Researcher: The target is a BFN domain-containing protein: MLVQMELVRIIISEINDQQVIYLKEVDGSRAFPILIGLFEATSIDRRVRGDVPPRPLTHDLLKNIAEQLGAEVQDVVINHLEDHTYYASIRIRQQGELIEIDSRPSDAIALAVHYQPFLPIYVTESVLQDVTG

The starting design is a 74-residue minibinder: MEVNLTKKLAYDFLQERLKDYPEGSPEAKEILSILEYLDNNAPDDEPVKFRLTSDDDELFKYLQEAAKKYEEEQ

Modelled complex:
Amino acid sequence: MLVQMELVRIIISEINDQQVIYLKEVDGSRAFPILIGLFEATSIDRRVRGDVPPRPLTHDLLKNIAEQLGAEVQDVVINHLEDHTYYASIRIRQQGELIEIDSRPSDAIALAVHYQPFLPIYVTESVLQDVTG
Amino acid sequence: MEVNLTKKLAYDFLQERLKDYPEGSPEAKEILSILEYLDNNAPDDEPVKFRLTSDDDELFKYLQEAAKKYEEEQ
């Protein structure tokens, strides 16, 4: 079962090796953090604040590549947690076929926020129970 | 919306705000998670940026108050 989440908070401290984002249930109260790298945090932050760079950066380029190949990026799913590592899928629809691409959650969420409105972000119930139960 | 303040100020203010919530409440859990992230070896004056992207007004209000008090003390 998939639970829809929204990105509610980004915390950046450049001296820290990792930055943090918070996801919270759209229709509930459960929330949890994901530790991400500075590059991905900055990419997300830039898009959240509406900053459009003069040249496409990595996540803009990723979005452009998918679009130029005729693919529709549908959503992102955080679907596994193992040894404190989160796994995600970027789900792409091309010619009626659903293609699931393995991704770090940081990159998946960065891609999601490059769309307006943001692409849906999902977490499996099992992962959500593990991190909030 | 964005709030910038020092690690120490963010930590101290959130630790004090934690007292406003019942133990085990969602709000307390969120604050404790942030305190754990801030509890590191960075110097007290390390800048920390909080970006808020949803209608979570309560935490943003607290952090804005902390940032405002810091500016007033300068």
């Amino acid at each position: 079962m998939l639970v829809q989440m929204e990105l509610v908070r980004i915390i950046i401290s450049e001296i820290n090796d990792q930055q943090v984002i918070y996801l919270k249930e759209v229709d509930g109260s459960r929330a949890f953090p994901i530790l991400i790298g500075l590059f991905e945090a900055t990419s997300i932050d830039r898009r959240v604040r509406g900053d459009v760079p003069p040249r496409p950066l990595t996540h803009d380029l990723l979005k452009n590549i998918a679009e130029q190949l005729g693919a529709e990026v549908q959503d992102v799913v955080i679907n596994h947690l193992e040894d404190h590592t989160y796994y995600a899928s970027i789900r792409i629809r091309q010619q009626g076929e659903l293609i699931e691409i393995d991704s770090r959650p940081s990159d998946a969420i960065a891609l999601a926020v490059h769309y307006q409105p943001f692409l849906p972000i999902y977490v499996t119930e099992s992962v959500l129970q593990d991190v909030t139960g | 919306m964005e709030v910038n303040l020092t690690k120490k100020l963010a930590y101290d203010f959130l630790q004090e705000r934690l007292k406003d919530y019942p133990e085990g409440s969602p709000e307390a859990k969120e604050i404790l998670s942030i305190l754990e992230y801030l509890d590191n070896n960075a110097p007290d004056d390390e800048p920390v940026k909080f970006r808020l992207t949803s209608d979570d007004d309560e935490l943003f209000k607290y952090l804005q108050e902390a940032a405002k008090k810091y500016e007033e003390e300068q």

Where do they meet?

Modeller: The binder's second strand and the following loop pair with the target strand spanning V8 to I12, near target D45, V48 and R49. Its second helix lies across target I11, V20 and Y22, and a loop reaches target S13 and I15. All structures and outcomes here come from prediction, not from an assay.

Researcher: What happens with I34K, P43V, D56A and L59Y?

Modeller: Binder I34 rests against target I11 and Y22, and L59 against target R9. Binder P43 grazes target I15, while D56 has no steady partner. Predicted binding is much weaker, with no reliable placement of the binder. Burying lysine in a hydrophobic patch is a plausible cause, though the swaps cannot be separated.

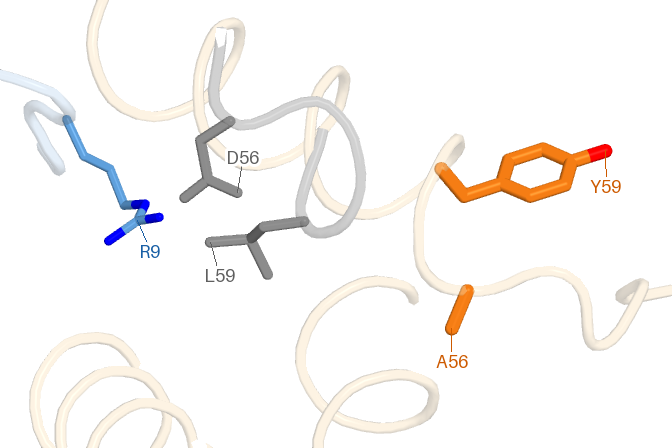
L59Y and D56A overlaid on the earlier pose near target R9, with old side chains gray, new ones orange and target residues blue. These views use one predicted model apiece and draw its polar contacts as dashes; some don't hold up in repeat predictions, and the text doesn't count them.

Researcher: How about V48L, K49E, F50G and L59M?

Modeller: Binder K49 pairs backbones with target I12 and forms a salt bridge to target D45. Binder F50 touches target I11, V48 skims that strand, and L59 meets target R9. The calculation strongly disfavors this variant and settles on no pose. Glycine may loosen the strand, and glutamate may repel target D45.

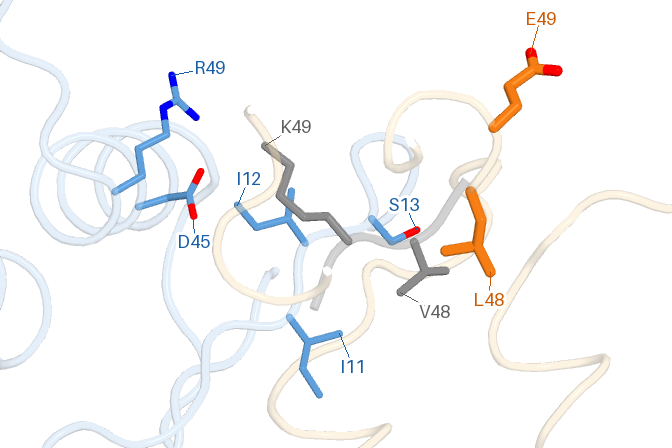
K49E and V48L overlaid on the earlier pose, beside target I12, D45 and R49.

Researcher: And E30Q, I34M and K49I?

Modeller: Binder E30 forms salt bridges with target R9 and K24, I34 covers target I11 and Y22, and K49 reaches target D45. The set is predicted to be very harmful. Those salt bridges vanish, and binder M34 loses target I11, although I49 keeps the backbone pairing. Lost charge pairing and poorer packing probably both contribute.

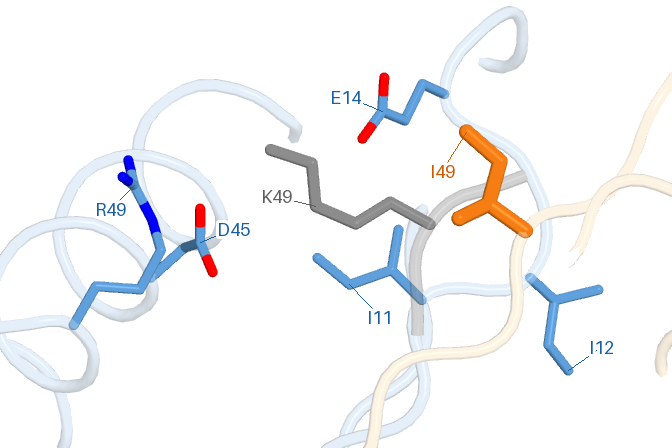
K49I with target I12, D45 and R49.

Researcher: What of E30W, E46Y and L59Q?

Modeller: Binder E30 and L59 both contact target R9, while E46 hydrogen-bonds to target S13 and the I15 backbone. Predicted binding is far weaker, and no dependable pose emerges. Bulky aromatics may be poor substitutes for glutamates with specific polar partners.

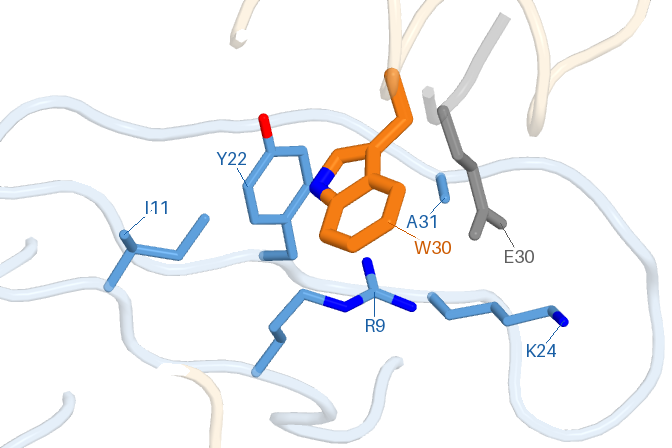
E30W overlaid on the earlier pose, near target R9, Y22 and K24.

Researcher: What do K29L, V48L and F50L do?

Modeller: Binder K29 and V48 only brush the target, whereas F50 leans on target I11. The variant is heavily disfavored by the calculation, and its placement is uncertain. These modest contacts don't explain so large a loss.

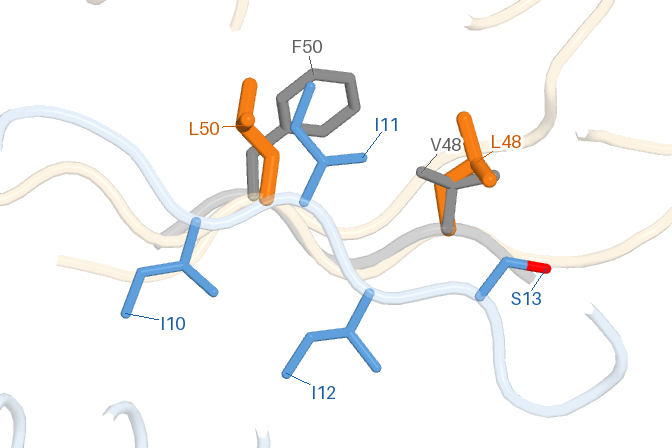
V48L and F50L beside target I10 through S13.

Researcher: Suppose the swaps are S33T, E46K and V48I?

Modeller: Binder S33 hydrogen-bonds to target Y22, E46 holds target S13 and I15, and V48 is peripheral. Predicted binding is much weaker. Binder T33 shifts to target P33, K46 finds no steady partner, and binder Y37 and N40 lose their bonds to target N16. Disruption of this polar network is the likely cost.

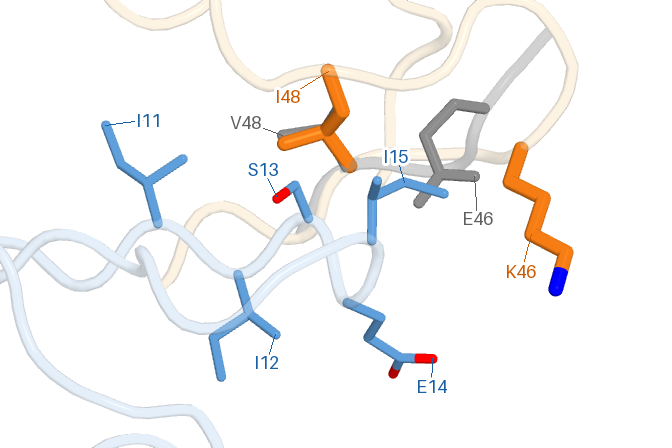
E46K and V48I with target S13, E14 and I15.

Researcher: What about P26D, K49M, T53V and L59I?

Modeller: Binder P26 grazes target S29, K49 bridges to target D45, T53 bonds to the backbone of target L7 and V8, and L59 touches target R9. Predicted binding is stronger, so this becomes the parent sequence, on which further swaps are made.

Binder V53 keeps its backbone pairing and nestles among target L7, V8, R9, I10 and V48. Binder D26 hydrogen-bonds to target S29, and I59 stays on target R9. Binder M49 gives up the salt bridge but removes a positive charge near target R49. Elsewhere, binder K29 and S54 gain bonds to target T132 and E6. Better hydrophobic packing, new hydrogen bonds and reduced repulsion could each contribute.

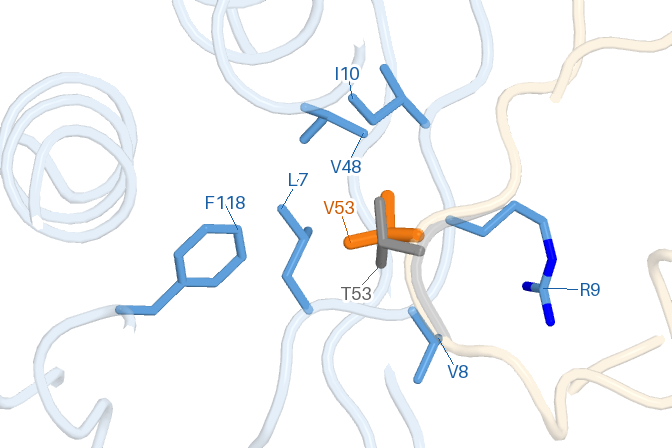
T53V among target L7, V8, R9, I10 and V48.

Researcher: How do D26S, Y37Q and N40H compare with that parent?

Modeller: Binder D26 bonds to target S29, and N40 now just skims target N16. Binder Y37 covers target I11, V20 and L35 and hydrogen-bonds to target N16 and Q18. The calculation disfavors the variant. Binder Q37 retains only target V20, and S26 loses its hydrogen bond. Glutamine probably cannot replace the ring's broad surface.

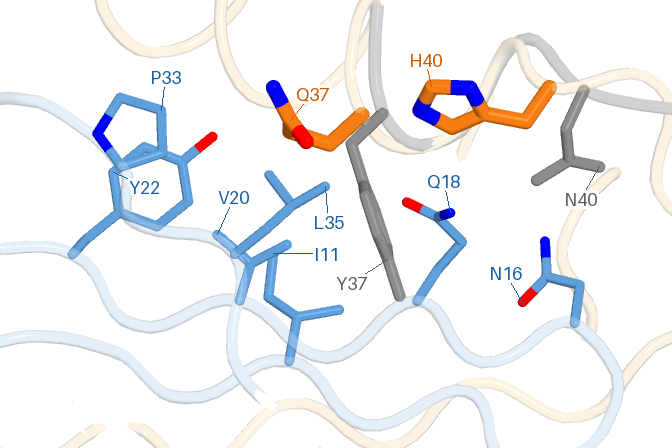
Y37Q and N40H with target I11, N16, V20 and L35.

Researcher: And D26L, E30Y and S33I?

Modeller: These binder positions make polar links to target S29, R9 and Y22, respectively. Replacing them together is predicted to be very harmful. All those links disappear, though binder Y30 still lies against target R9, Y22 and A31. Packing alone apparently cannot compensate along this helix face.

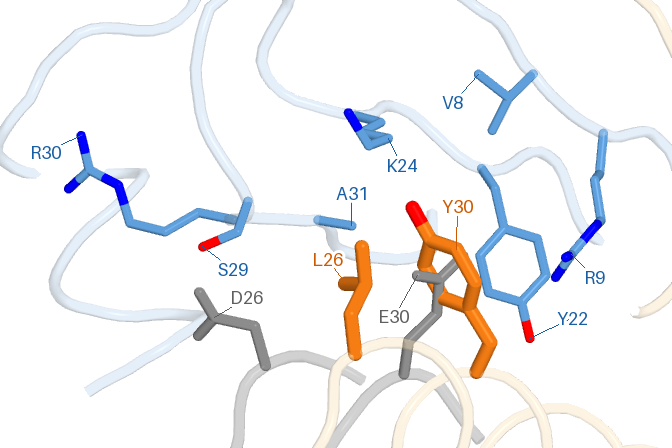
E30Y and D26L near target R9, Y22, S29 and A31.

Researcher: What follows from E46D, M49R, F50I and D56K?

Modeller: Binder E46 bonds to target S13 and I15, M49 and F50 rest on target I12 and I11, and D56 sits near the like-charged target E6. Predicted binding is essentially unchanged, so the parent sequence stays. Binder D46 still bonds to target S13, R49 bridges to target D45, I50 touches target R9 and I11, and K56 meets target E6. However, binder I34 loses target I11, so gains and losses may cancel.

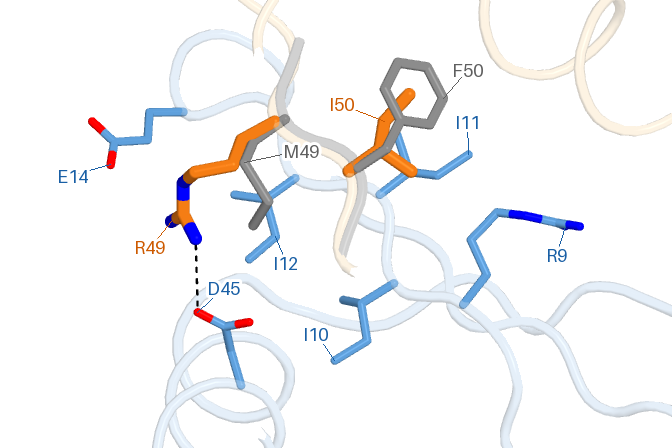
M49R and F50I with target R9, I11, I12 and D45.

Researcher: How do Y37F, L52F and D57I fare?

Modeller: Binder Y37 hydrogen-bonds to target N16 and Q18, L52 hardly reaches target V8 and V48, and D57 forms a salt bridge with target R9. Predicted binding is weaker. Binder F37 keeps hydrophobic contact without those hydrogen bonds, F52 touches target R9, and I57 disengages. The missing hydroxyl, the missing charge or both could be responsible.

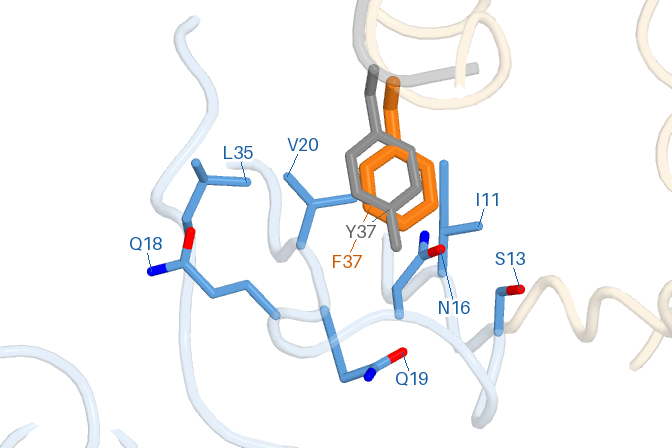
Y37F beside target I11, N16, Q18 and V20.

Researcher: What about K29G, E30R, R51K and S54D?

Modeller: Binder K29 bonds to the target T132 backbone, E30 to target R9, and S54 to target E6 and V8. Binder R51 pairs backbones with target I10 and bridges to target D45. This variant is strongly disfavored by the calculation, with no trustworthy pose. Binder R30 and D54 would face like charges, and glycine could destabilize the helix.

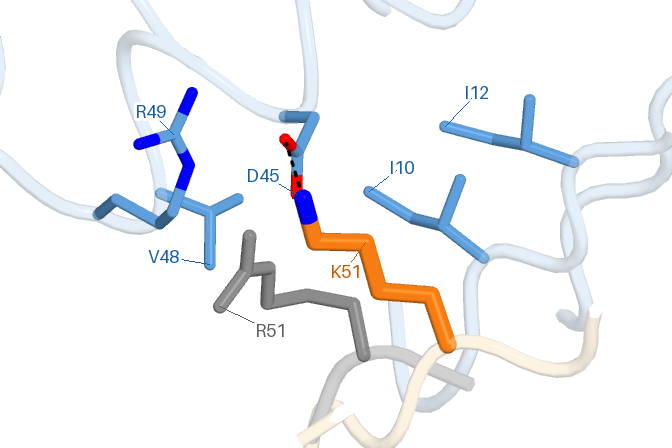
R51K with target I10, D45, V48 and R49.

Researcher: And D26N, E30W, A42K and D56N?

Modeller: Binder D26 engages target S29 and R30, E30 bridges to target R9, A42 touches target I15, and D56 lies near target E6. Predicted binding is far weaker. Binder N26, K42 and N56 hydrogen-bond to target S29, I15 and K24, respectively, but binder W30 lies on target K24 and A31 without the salt bridge. That loss is a likely factor, since every variant replacing binder E30 fares badly, although always alongside other swaps.

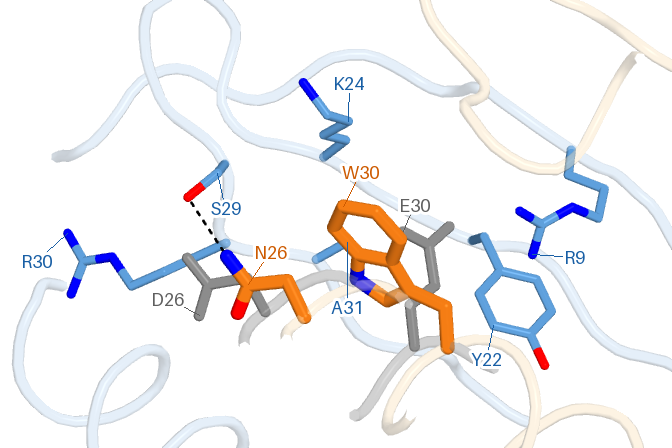
E30W and D26N near target R9, K24, S29 and A31.

Researcher: What happens with A42L, L52Q and K69E?

Modeller: Binder A42 touches target I15, L52 is marginal, and K69, in the third helix, has no steady contact. The calculation favors this variant, which becomes the parent sequence. Binder L42 spans target I15 and N16, and P43 now settles on target I15. Binder Q52 and E69 gain no contacts. Fuller coverage of the target loop is the likeliest reason, though the change in charge could matter too.

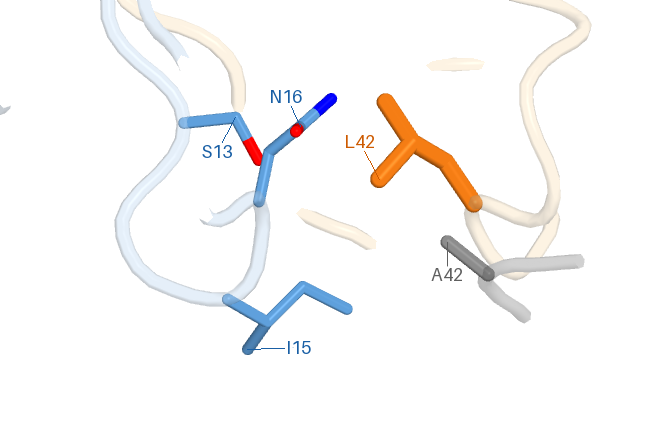
A42L with target S13, I15 and N16.

Researcher: How about D26L, I34V, E46Q and I59M?

Modeller: Binder D26 and E46 bond to target S29 and S13, I34 covers target I11 and Y22, and I59 meets target R9. The combination is predicted to be harmful. Binder V34, Q46 and M59 keep those contacts, but L26 loses its hydrogen bond. Binder K29 also releases target T132, and E30 leaves target Y22 and A31, suggesting a less well seated helix.

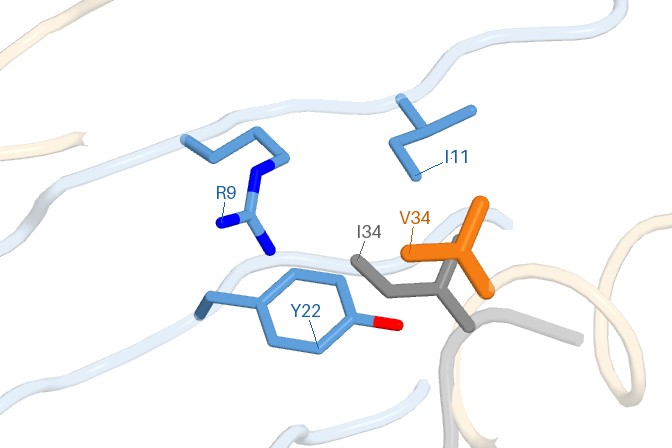
I34V beside target R9, I11 and Y22.

Researcher: And Q15E, D39E, D45E and E46Q?

Modeller: Of these binder residues, only E46 steadily contacts the target, at S13 and I15. The swaps are predicted to be harmless but bring no gain, and are not kept. Binder Q46 preserves both contacts, so hydrogen bonding probably matters more there than charge.

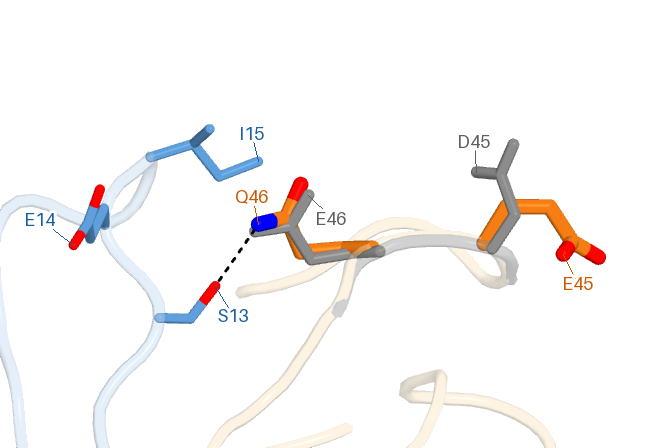
Binder swaps E46Q and D45E near target S13, E14 and I15.

Researcher: Which design is best overall?

Modeller: The one carrying P26D, A42L, K49M, L52Q, T53V, L59I and K69E: MEVNLTKKLAYDFLQERLKDYPEGSDEAKEILSILEYLDNNLPDDEPVMFRQVSDDDEIFKYLQEAAKEYEEEQ

Its predicted binding is much stronger than the starting design's, and its interface is modelled with confidence.

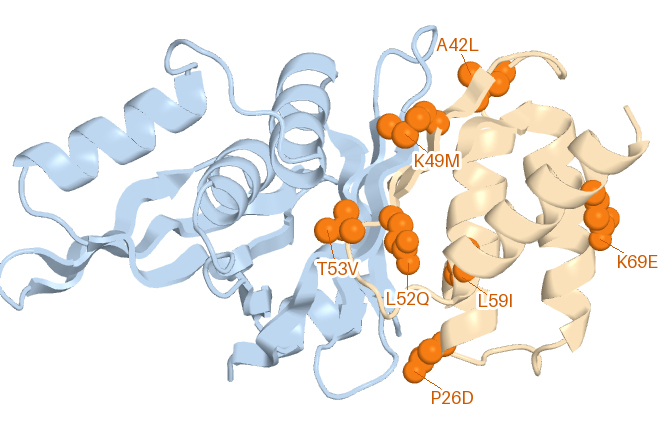
The final complex, with the target pale blue, the binder pale orange and side chains that differ from the start as orange spheres.

Researcher: What does this target want from a binder?

Modeller: Because the swaps come in groups, individual preferences are inferences. The predictions favor backbone pairing along target V8, I10 and I12, with valine at binder position 53 and binder R51 facing target D45. On the binder, position 49 accepts methionine or arginine, and 50 phenylalanine or isoleucine.

Along the binder helix, they favor aspartate at 26 for target S29, glutamate at 30 for target R9, serine at 33 and isoleucine at 34 for target Y22, and tyrosine at 37 for both packing and hydrogen bonding. The target loop around I15 appears to suit leucine at binder position 42 and an acid or amide at 46.

The predictions argue against replacing the binder helix's polar contacts with hydrophobic bulk, putting positive charge at binder positions 30, 34 or 46, or introducing glycine into the pairing strand.